# An antibody Fv against a polar, basic patch on Kingella TonB

The target is protein TonB from Kingella; TonB proteins pass inner-membrane energy to transporters in the outer membrane. The site poses a mixed chemical problem. One part is a helix with lysine, arginine and asparagine side chains, another is a small serine-rich loop, and the rest is strand, partly polar and partly greasy. A binder has to answer positive charge, satisfy exposed backbone, and still find something to pack against.

None of these antibodies has been made or tested: structures and binding outcomes alike are computed.

Residues are numbered straight along each chain, not by an antibody scheme. H: marks the binder's heavy chain and L: its light chain; target residues are called "target".

Target sequence: MEDKPHQGNNGNSIVDGGYINLPNPKYPATALEKQEEGTVKLAVVVGPDGSVKSVSITQASSSAALNNAAKNAARKARYEPKKVNGEPVTTRFTTSFTFKLE

Starting binder: VH: QVQLVQSGAEVKKPGSSVKVSCKASGYTFTDLAINWVRQAPGQGLEWIGQIFPEDDQANYNAKFQGRVTITVDKSTTTAYMELSSLRSEDTAVYFCAGNIVTETRYGMSYWGQGTTVTVSS VL: DIQMTQSPSSLSASVGDRVTITCKASQDIYNDLAWYQQKPGKAPKFLIYYADTLDWGVPDRFSGSGSGTDFTLTISSLQPEDFATYFCQQLDLYPYTFGQGTKLEIK

The predicted pose of the binder on its target:
């Protein structure tokens, strides 16, 4: 799920951040063997330079392997921090990964 | 004040099961994930697993493969850990511990008093 | 599983000493490390999160540092109440493993 940019008003501008590229997580072999599925929700803190400062699971799936895979994928993504009056600031995002067998 | 109050000491025979309770109070029950951690006599801490009370999602240390079940009862704000097929190596103090759901990196901020489980023939 | 290795396993020191305890992760855990203090017969007490940030009420003689794989807990001037066992824990990936502990004893 992506945040979209929007702009403030009255001489200030605020651009909401978002992810630039969210990689597809590799389906863990142990989760494939057990046919585990689920959605993992995460919070990501990104510094003004766009680097990932932290990733936290805020809603886990029932599979530790899927949870770990989601956290690793979130760390590999690139994020664009929120800007306040053209200045990037430390920004917290939420994101999720859905693991589904087809 | 966050409080986690655990059930009393248990003495069990090998092959049986134990169910330890952890009564939570002083906060909104879904704000903390509940972890279970054990400590064998003279040994270090071992993480057993975690449950998120909001959606009943539990995650387990694979070491306890198929022997542990962590549950919650929201109506009584109580978490449970049940360990089956007990062995003498399961003799330990079992702690419940809470971490803030919105930021697991904070670690286990709140701890129960511990429950001694002794497994002997 | 991520292994956490503490050094030393035990340490003797005097009141007023500066003490350093290390914790090494078997892989990059970023700054997802917590420290705990445990006294005999008691539950662990939360000290430090994010590798370097003190929990509420923890005396400022305690400090943490490190990122990646190598982490340090320092007590700048040891007090009588600081004799305890100290544990690190990684919170990067499940299972959330602890170090084996460092017992800090009075000399």
């Amino acid at each position: 799920m992506e945040d979209k940019p929007h702009q403030g008003n009255n001489g200030n501008s605020i651009v909401d951040g978002g992810y630039i590229n969210l990689p597809n997580p590799k389906y863990p072999a142990t989760a494939l063997e057990k046919q585990e599925e689920g959605t993992v929700k995460l919070a990501v803190v990104v510094g003004p330079d766009g680097s990932v400062k932290s990733v936290s699971i805020t809603q886990a799936s029932s599979s530790a392997a899927l949870n770990n895979a989601a956290k690793n994928a979130a760390r590999k993504a690139r994020y664009e921090p929120k800007k306040v009056n053209g200045e990037p600031v430390t920004t917290r995002f939420t994101t999720s990964f859905t693991f589904k067998l087809e | 004040q966050v409080q986690l109050v655990q059930s009393g000491a248990e003495v069990k025979k090998p092959g049986s099961s134990v169910k330890v309770s952890c009564k939570a109070s002083g906060y909104t029950f879904t704000d903390l994930a509940i972890n279970w951690v054990r400590q064998a006599p003279g040994q270090g801490l071992e993480w057993i697993g975690q449950i998120f009370p909001e959606d009943d999602q539990a995650n387990y240390n694979a070491k306890f493969q198929g022997r542990v079940t962590i549950t919650v009862d929201k109506s009584t704000t109580t978490a449970y850990m049940e360990l089956s097929s007990l062995r003498s190596e399961d003799t330990a103090v079992y702690f419940c511990a809470g971490n803030i759901v919105t930021e697991t990196r904070y670690g286990m901020s709140y701890w129960g008093q511990g429950t001694t489980v002794t497994v002997s023939s | 599983d991520i292994q956490m290795t503490q050094s030393p396993s035990s340490l003797s020191a005097s009141v007023g000493d500066r003490v350093t305890i290390t914790c090494k992760a078997s892989q990059d855990i970023y700054n997802d490390l917590a420290w705990y203090q445990q006294k005999p017969g008691k539950a662990p007490k939360f000290l430090i999160y994010y590798a370097d940030t003190l929990d509420w009420g923890v005396p400022d003689r305690f400090s943490g540092s490190g990122s990646g794989t190598d982490f340090t807990l320092t007590i700048s001037s040891l007090q009588p109440e600081d004799f305890a066992t100290y544990f690190c824990q990684q919170l990067d990936l499940y299972p959330y493993t602890f170090g084996q502990g460092t017992k800090l004893e009075i000399k």

In the starting model, the heavy chain's second CDR loop (CDR-H2) covers the serine loop, while the light chain faces the helix.

## 1. H:aspartate 55 to asparagine, with H:tyrosine 106 to aspartate

H:Asp55, in CDR-H2, hydrogen-bonded to target Gln59. H:Tyr106, in CDR-H3, had no steady contact. Given these two replacements, the variant is expected to surpass the parent sequence in binding the target, and by a wide margin. It became the new parent. H:Asn55 packed on Gln59 and bonded to the backbone of target Ala60, H:Asp106 sat lightly by Val55 and Ser56, and H:Phe52 spread onto Ile57, Thr58 and Gln59. Asparagine may suit this uncharged spot better than aspartate, but the pair was not separated.

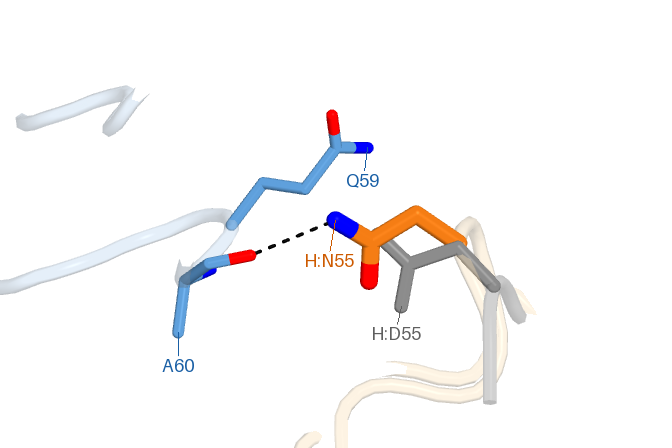
Close-up of H:aspartate 55 to asparagine, old side chain gray, new one orange, with target Gln59 and Ala60 in blue. Here and below, any dashes link polar atoms that lie close in one sampled model; the discussion ignores those that don't recur across predictions.

## 2. H:asparagine 59 to histidine

H:Asn59, at the end of CDR-H2, reached three places: the backbones of target Ser61 and Ala64, and the side chain of Asn67. Here's the takeaway for histidine at 59: predicted binding deteriorates, so the parent sequence stayed. The histidine kept the bonds to Ser61 and Asn67 and packed on Ala60 and Ser62, but lost the one to Ala64. The bulkier ring probably could not serve all three partners at once.

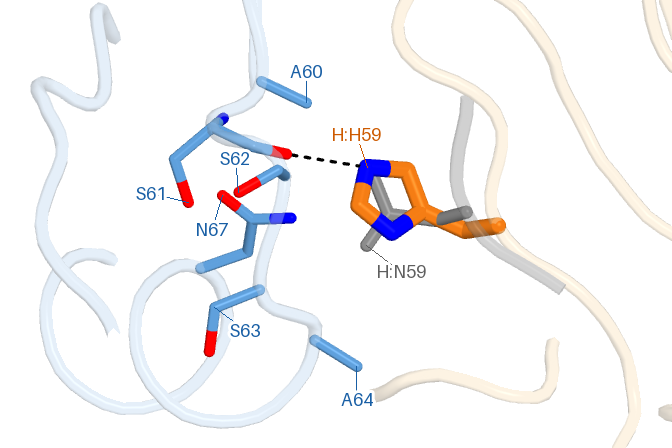
Close-up of H:asparagine 59 to histidine, with target Ala60, Ser61, Ser62, Ser63, Ala64 and Asn67.

## 3. H:phenylalanine 52 to isoleucine, with L:tyrosine 30 to isoleucine

H:Phe52, in CDR-H2, lay across target Ile57, Thr58, Gln59 and Ala60. L:Tyr30, in CDR-L1, packed on Arg75 of the helix. Here is the call for this pair: predicted binding is down, and far down; the parent sequence was kept. H:Ile52 held only Ile57 and Thr58, while L:Ile30 kept Arg75 and added Val52. Both replacements remove an aromatic ring, and the lost surface is a likely cause, though the two shares cannot be told apart here.

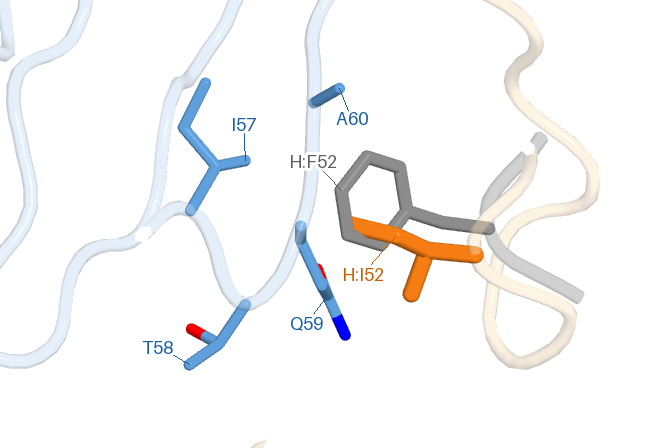
Close-up of H:phenylalanine 52 to isoleucine, with target Ile57, Thr58, Gln59 and Ala60.

## 4. L:leucine 91 to glutamine

L:Leu91, in CDR-L3, met the target only through its backbone, hydrogen-bonded to Lys71. What glutamine does here, basically, is boost binding in the prediction, so this replacement was carried forward. The same backbone bond remained. Elsewhere H:Asp106 now packed on target Ser56, and H:Gln57 lost its bond to the backbone of Ser62. The new side chain makes no recorded contact of its own, so the contacts do not really explain the gain.

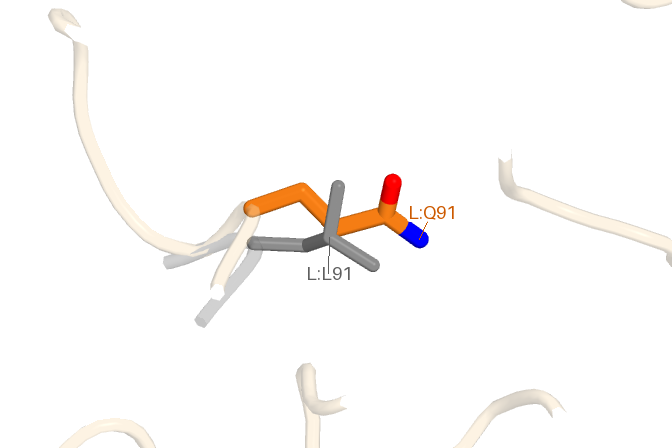
Close-up of L:leucine 91 to glutamine, where no target residue is close enough to be drawn.

## 5. H:glutamate 54 to tyrosine, with L:aspartate 92 to tryptophan

H:Glu54, in CDR-H2, packed on target Gln59. L:Asp92, in CDR-L3, formed a salt bridge with Arg75, and its backbone bonded to Lys71. It is this pair whose consequences for binding are reported here: predicted binding roughly holds, and the parent sequence stayed. H:Tyr54 still packed on Gln59. L:Trp92 kept the backbone bond and packed on Lys71, Asn72 and Arg75. A broad aromatic surface against basic side chains may have made up for the lost charge pairing.

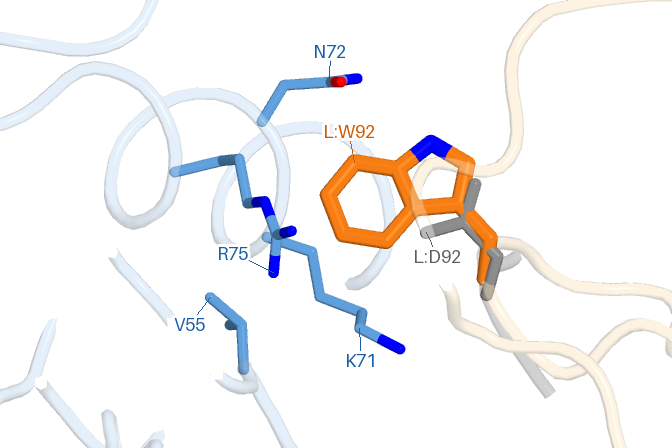
Close-up of L:aspartate 92 to tryptophan, with target Val55, Lys71, Asn72 and Arg75.

## 6. H:alanine 58 to leucine

H:Ala58, in CDR-H2, only grazed target Ser62. Given leucine at 58, the variant is expected to fall far short of the parent sequence in binding the target, and it was dropped. The leucine itself touched little more, just Ser61 and Ser62 lightly. Its neighbors changed: H:Asn55 swapped its bond to the Ala60 backbone for one to Gln59, and H:Phe52 lost Ile57. The added bulk probably disturbed the loop around it.

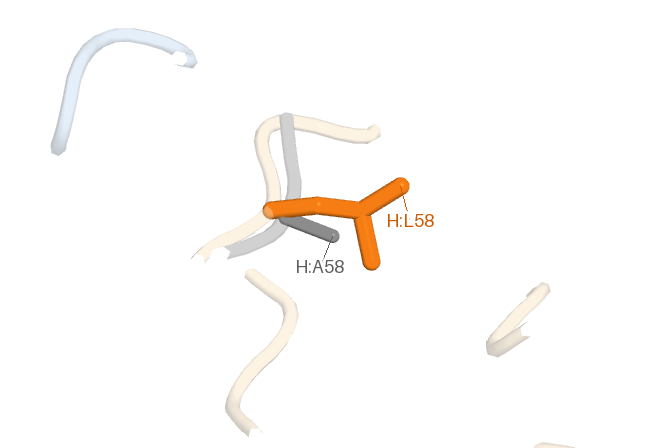
Close-up of H:alanine 58 to leucine, where no target residue is close enough to be drawn.

## 7. H:phenylalanine 52 to isoleucine

This was the heavy-chain half of step 3 on its own. H:Phe52 again packed on target Ile57, Thr58, Gln59 and Ala60. Here's the takeaway for isoleucine at 52: predicted binding deteriorates, and the parent sequence stayed. The isoleucine reached the same four residues, but only lightly. The smaller, non-aromatic side chain likely covers too little of this strip.

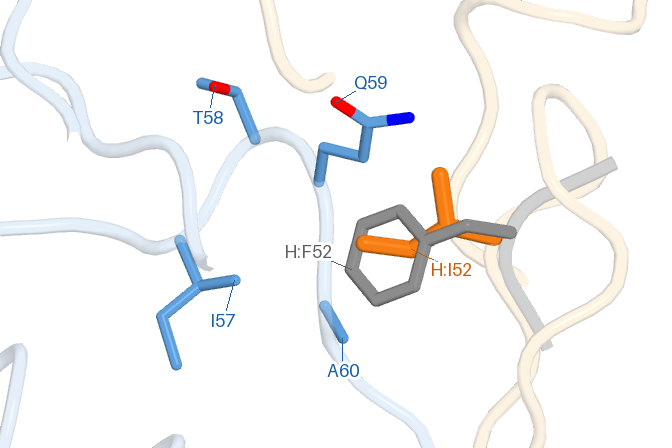
Close-up of H:phenylalanine 52 to isoleucine, with target Ile57, Thr58, Gln59 and Ala60.

## 8. H:asparagine 55 to aspartate, with L:aspartate 32 to glycine

H:Asn55 packed on target Gln59 and bonded to the backbone of Ala60. L:Asp32, in CDR-L1, formed salt bridges with Lys71 and Arg75. Here is the call for this pair: predicted binding is sharply down, and the parent sequence was kept. The model no longer settled on a trustworthy arrangement, so there are no new contacts to read. Glycine removes a negative charge that faced two positive ones, a plausible cause, but the share of each replacement is unknown.

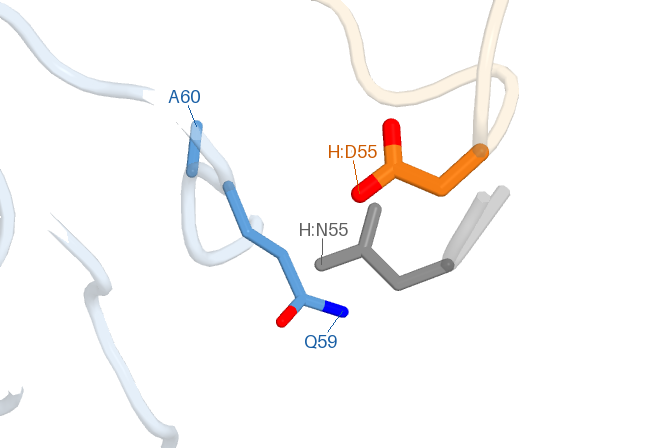
Close-up of H:asparagine 55 to aspartate, with target Gln59 and Ala60.

## 9. L:tyrosine 94 to phenylalanine

L:Tyr94, in CDR-L3, packed on target Ile57, Ala64 and Asn67, and its backbone bonded to Asn68. What phenylalanine does here, basically, is reduce binding in the prediction, so the parent sequence stayed. The backbone bond and the packing on Asn67 survived; Ile57 and Ala64 were lost. Only a hydroxyl was removed, so the polar tip of the tyrosine seems to help hold the ring in place.

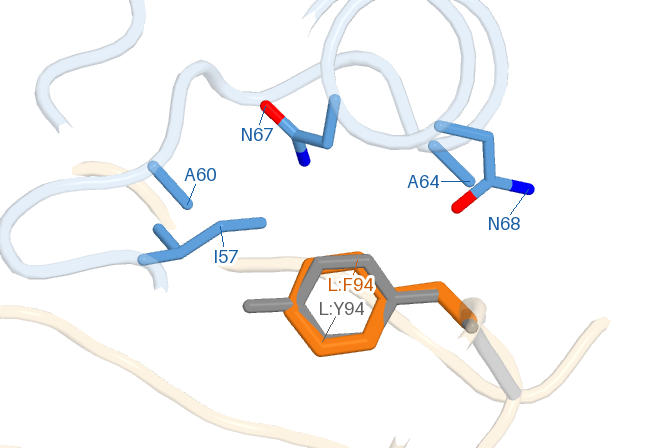
Close-up of L:tyrosine 94 to phenylalanine, with target Ile57, Ala60, Ala64, Asn67 and Asn68.

## 10. L:tyrosine 30 to leucine

L:Tyr30 packed on target Arg75. It is leucine at 30 whose consequences for binding are reported here: predicted binding worsens, and the parent sequence stayed. The leucine still packed on Arg75, but nearby L:Asn31 lost its bond to the backbone of Lys53 and L:Asp32 its salt bridge with Lys71. Leucine has no aromatic face to set against the positively charged arginine, which may be the difference.

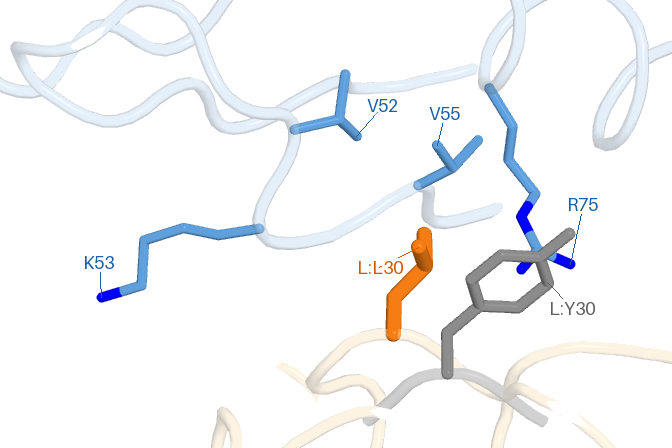
Close-up of L:tyrosine 30 to leucine, with target Val52, Lys53, Val55 and Arg75.

## 11. H:valine 101 to methionine, with L:aspartate 92 to glutamine

H:Val101, in CDR-H3, packed on target Thr58, with its backbone bonded to Arg92. L:Asp92 paired with Arg75 and bonded to Lys71 through its backbone. Given these two replacements, the variant is expected to fall far short of the parent sequence in binding the target, and it was set aside. The whole antibody was modelled in a different position, with H:Met101 by Asn68, Asn72 and Lys76, and L:Gln92 loosely near Lys53 to Ser56. With so much moved, neither replacement can be singled out.

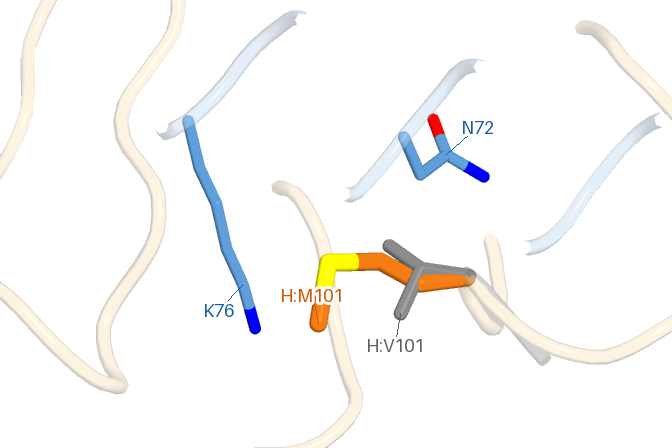
Close-up of H:valine 101 to methionine, the old binder laid onto the new pose, with target Asn72 and Lys76.

## 12. L:tyrosine 30 to tryptophan

L:Tyr30 was again packed on target Arg75. Here's the takeaway for tryptophan at 30: predicted binding holds about steady, so the parent sequence stayed. The tryptophan packed on Arg75 too. One aromatic ring replaced another against the same charged side chain, which probably explains the small effect.

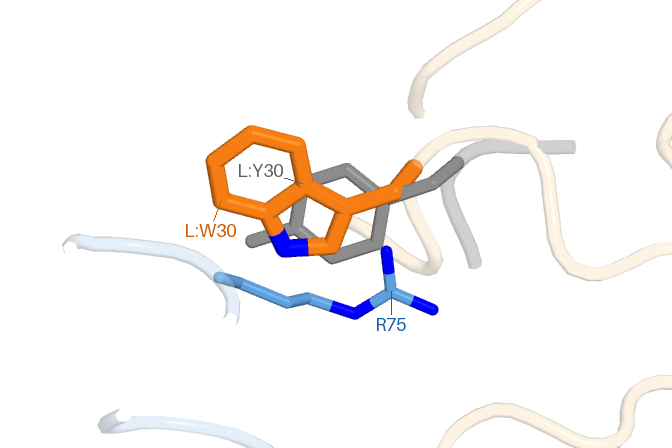
Close-up of L:tyrosine 30 to tryptophan, with target Arg75.

## 13. H:asparagine 59 to tyrosine, with L:tyrosine 94 to phenylalanine

H:Asn59 held the backbones of target Ser61 and Ala64 and the side chain of Asn67. L:Tyr94 packed on Ile57, Ala64 and Asn67. Here is the call for this pair: predicted binding is far down, and the parent sequence was kept. No reliable arrangement emerged. The phenylalanine alone had already cost something in step 9; tyrosine at 59, large where a compact amide had fitted, may have added to the damage.

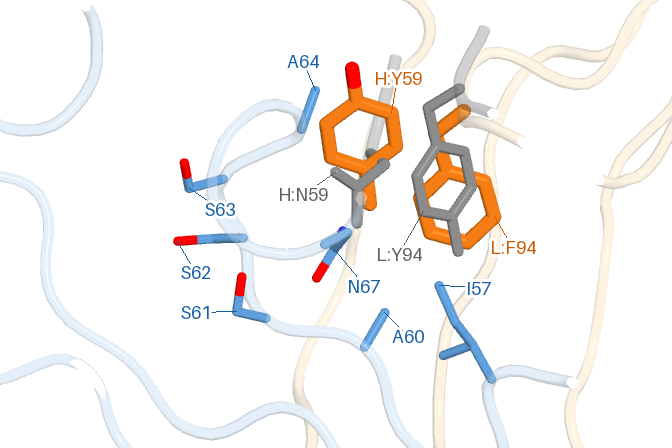
Close-up of H:asparagine 59 to tyrosine and L:tyrosine 94 to phenylalanine, with target Ile57, Ala60, Ser61, Ser62, Ser63, Ala64 and Asn67.

## 14. H:alanine 58 to proline

H:Ala58 still only brushed target Ser62. What proline does here, basically, is leave predicted binding about as it was, and the parent sequence stayed. The proline lightly met Ser61 and Ser62. It is more compact than the leucine of step 6, which may be why the loop tolerated it.

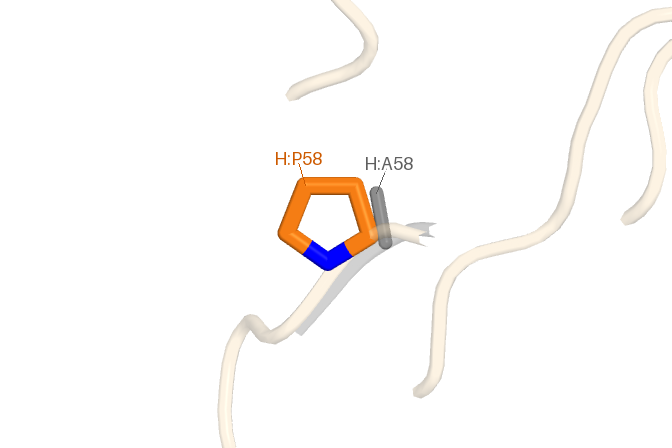
Close-up of H:alanine 58 to proline, where no target residue is close enough to be drawn.

## 15. H:glutamine 57 to serine

H:Gln57, in CDR-H2, packed on target Ser61 and Ser62. It is serine at 57 whose consequences for binding are reported here: predicted binding improves, and the replacement was carried forward. H:Ser57 kept both packing contacts and added a bond to the backbone of Ala60. A short polar side chain probably sits more easily against this tight loop than a long, flexible one.

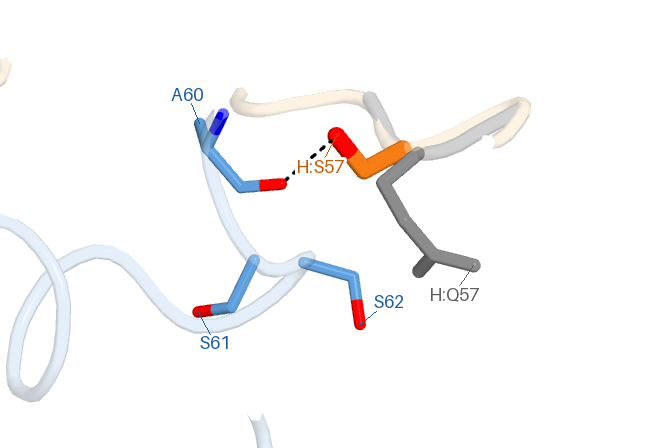
Close-up of H:glutamine 57 to serine, with target Ala60, Ser61 and Ser62.

## 16. H:threonine 102 to aspartate

H:Thr102, in CDR-H3, used its backbone to bond to target Arg92. Given aspartate at 102, the variant is expected to roughly equal the parent sequence in binding the target, so the parent stayed. H:Asp102 formed a salt bridge with Arg92, while L:Tyr94 lost its packing on Ala64. The opposite charges match, but that gain may have been offset elsewhere.

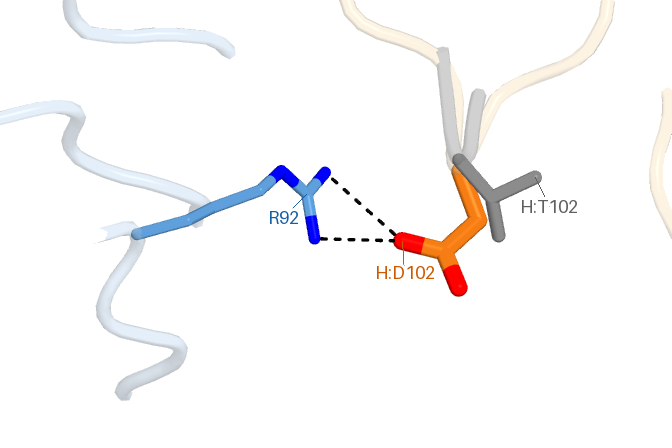
Close-up of H:threonine 102 to aspartate, with target Arg92.

## 17. H:asparagine 59 to tyrosine

Here the heavy-chain half of step 13 was tried alone. H:Asn59 still bonded to target Ser61, Ala64 and Asn67. Here's the takeaway for tyrosine at 59: predicted binding deteriorates badly, and the parent sequence stayed. The tyrosine packed on Ser62 and made none of the three bonds, and H:Ser57 lost its packing on Ser61 and Ser62. The large ring apparently cannot replace the small amide.

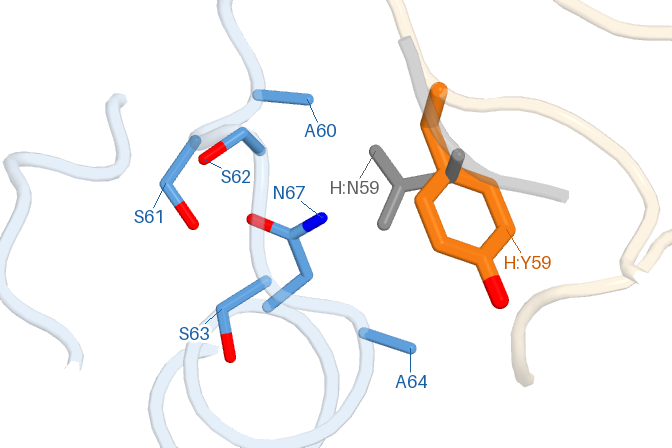
Close-up of H:asparagine 59 to tyrosine, with target Ala60, Ser61, Ser62, Ser63, Ala64 and Asn67.

## 18. L:leucine 93 to glutamate

L:Leu93, in CDR-L3, packed on target Asn68. Here is the call for glutamate at 93: predicted binding is about flat, and the parent sequence stayed. The glutamate packed on Asn68 as well, while the backbone bond from L:Asp92 to Lys71 disappeared. The new charge found no basic partner, which may be why it brought no benefit.

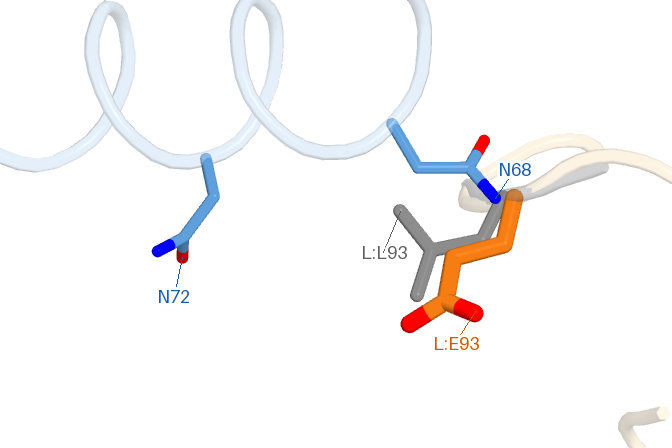
Close-up of L:leucine 93 to glutamate, with target Asn68 and Asn72.

## The best design, and what this target wants

The overall best is the parent left by step 15. It carries H:Asn55, H:Ser57, H:Asp106 and L:Gln91, and is predicted to bind far better than the starting design.

Final binder: VH: QVQLVQSGAEVKKPGSSVKVSCKASGYTFTDLAINWVRQAPGQGLEWIGQIFPENDSANYNAKFQGRVTITVDKSTTTAYMELSSLRSEDTAVYFCAGNIVTETRDGMSYWGQGTTVTVSS VL: DIQMTQSPSSLSASVGDRVTITCKASQDIYNDLAWYQQKPGKAPKFLIYYADTLDWGVPDRFSGSGSGTDFTLTISSLQPEDFATYFCQQQDLYPYTFGQGTKLEIK

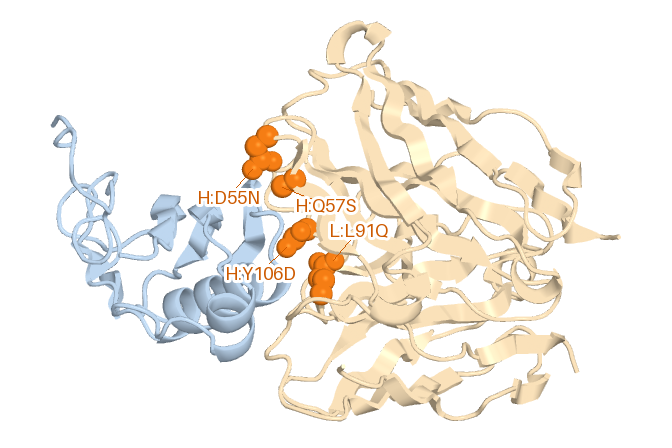
The whole final complex, target pale blue and binder pale orange, with the side chains that differ from the start as orange spheres.

Over the serine loop, the predictions favor compact polar side chains in CDR-H2. Asparagine at H:59 is the clearest case: histidine lost ground and tyrosine lost much more. Serine beat glutamine at H:57. Asparagine at H:55 looks favorable, but it was only ever changed alongside something else. H:58 should stay compact, since alanine and proline did equally well and leucine did not. Beside them, H:52 needs a broad aromatic ring, and isoleucine was too little.

Facing the helix, the predictions favor an aromatic residue at L:30 against target Arg75, with tyrosine and tryptophan equivalent and leucine worse. Tyrosine is preferred to phenylalanine at L:94. Acidic residues at L:32 and L:92 suit target Lys71 and Arg75, though this rests on contacts and paired replacements; tryptophan at L:92 was tolerated in one such pair.

H:102 and L:93 appear forgiving. Glutamine at L:91 helped for reasons the contacts do not show. The things to avoid are bulk at H:58 and H:59, loss of the aromatic ring at H:52 or L:30, and, more tentatively, loss of negative charge opposite the basic helix.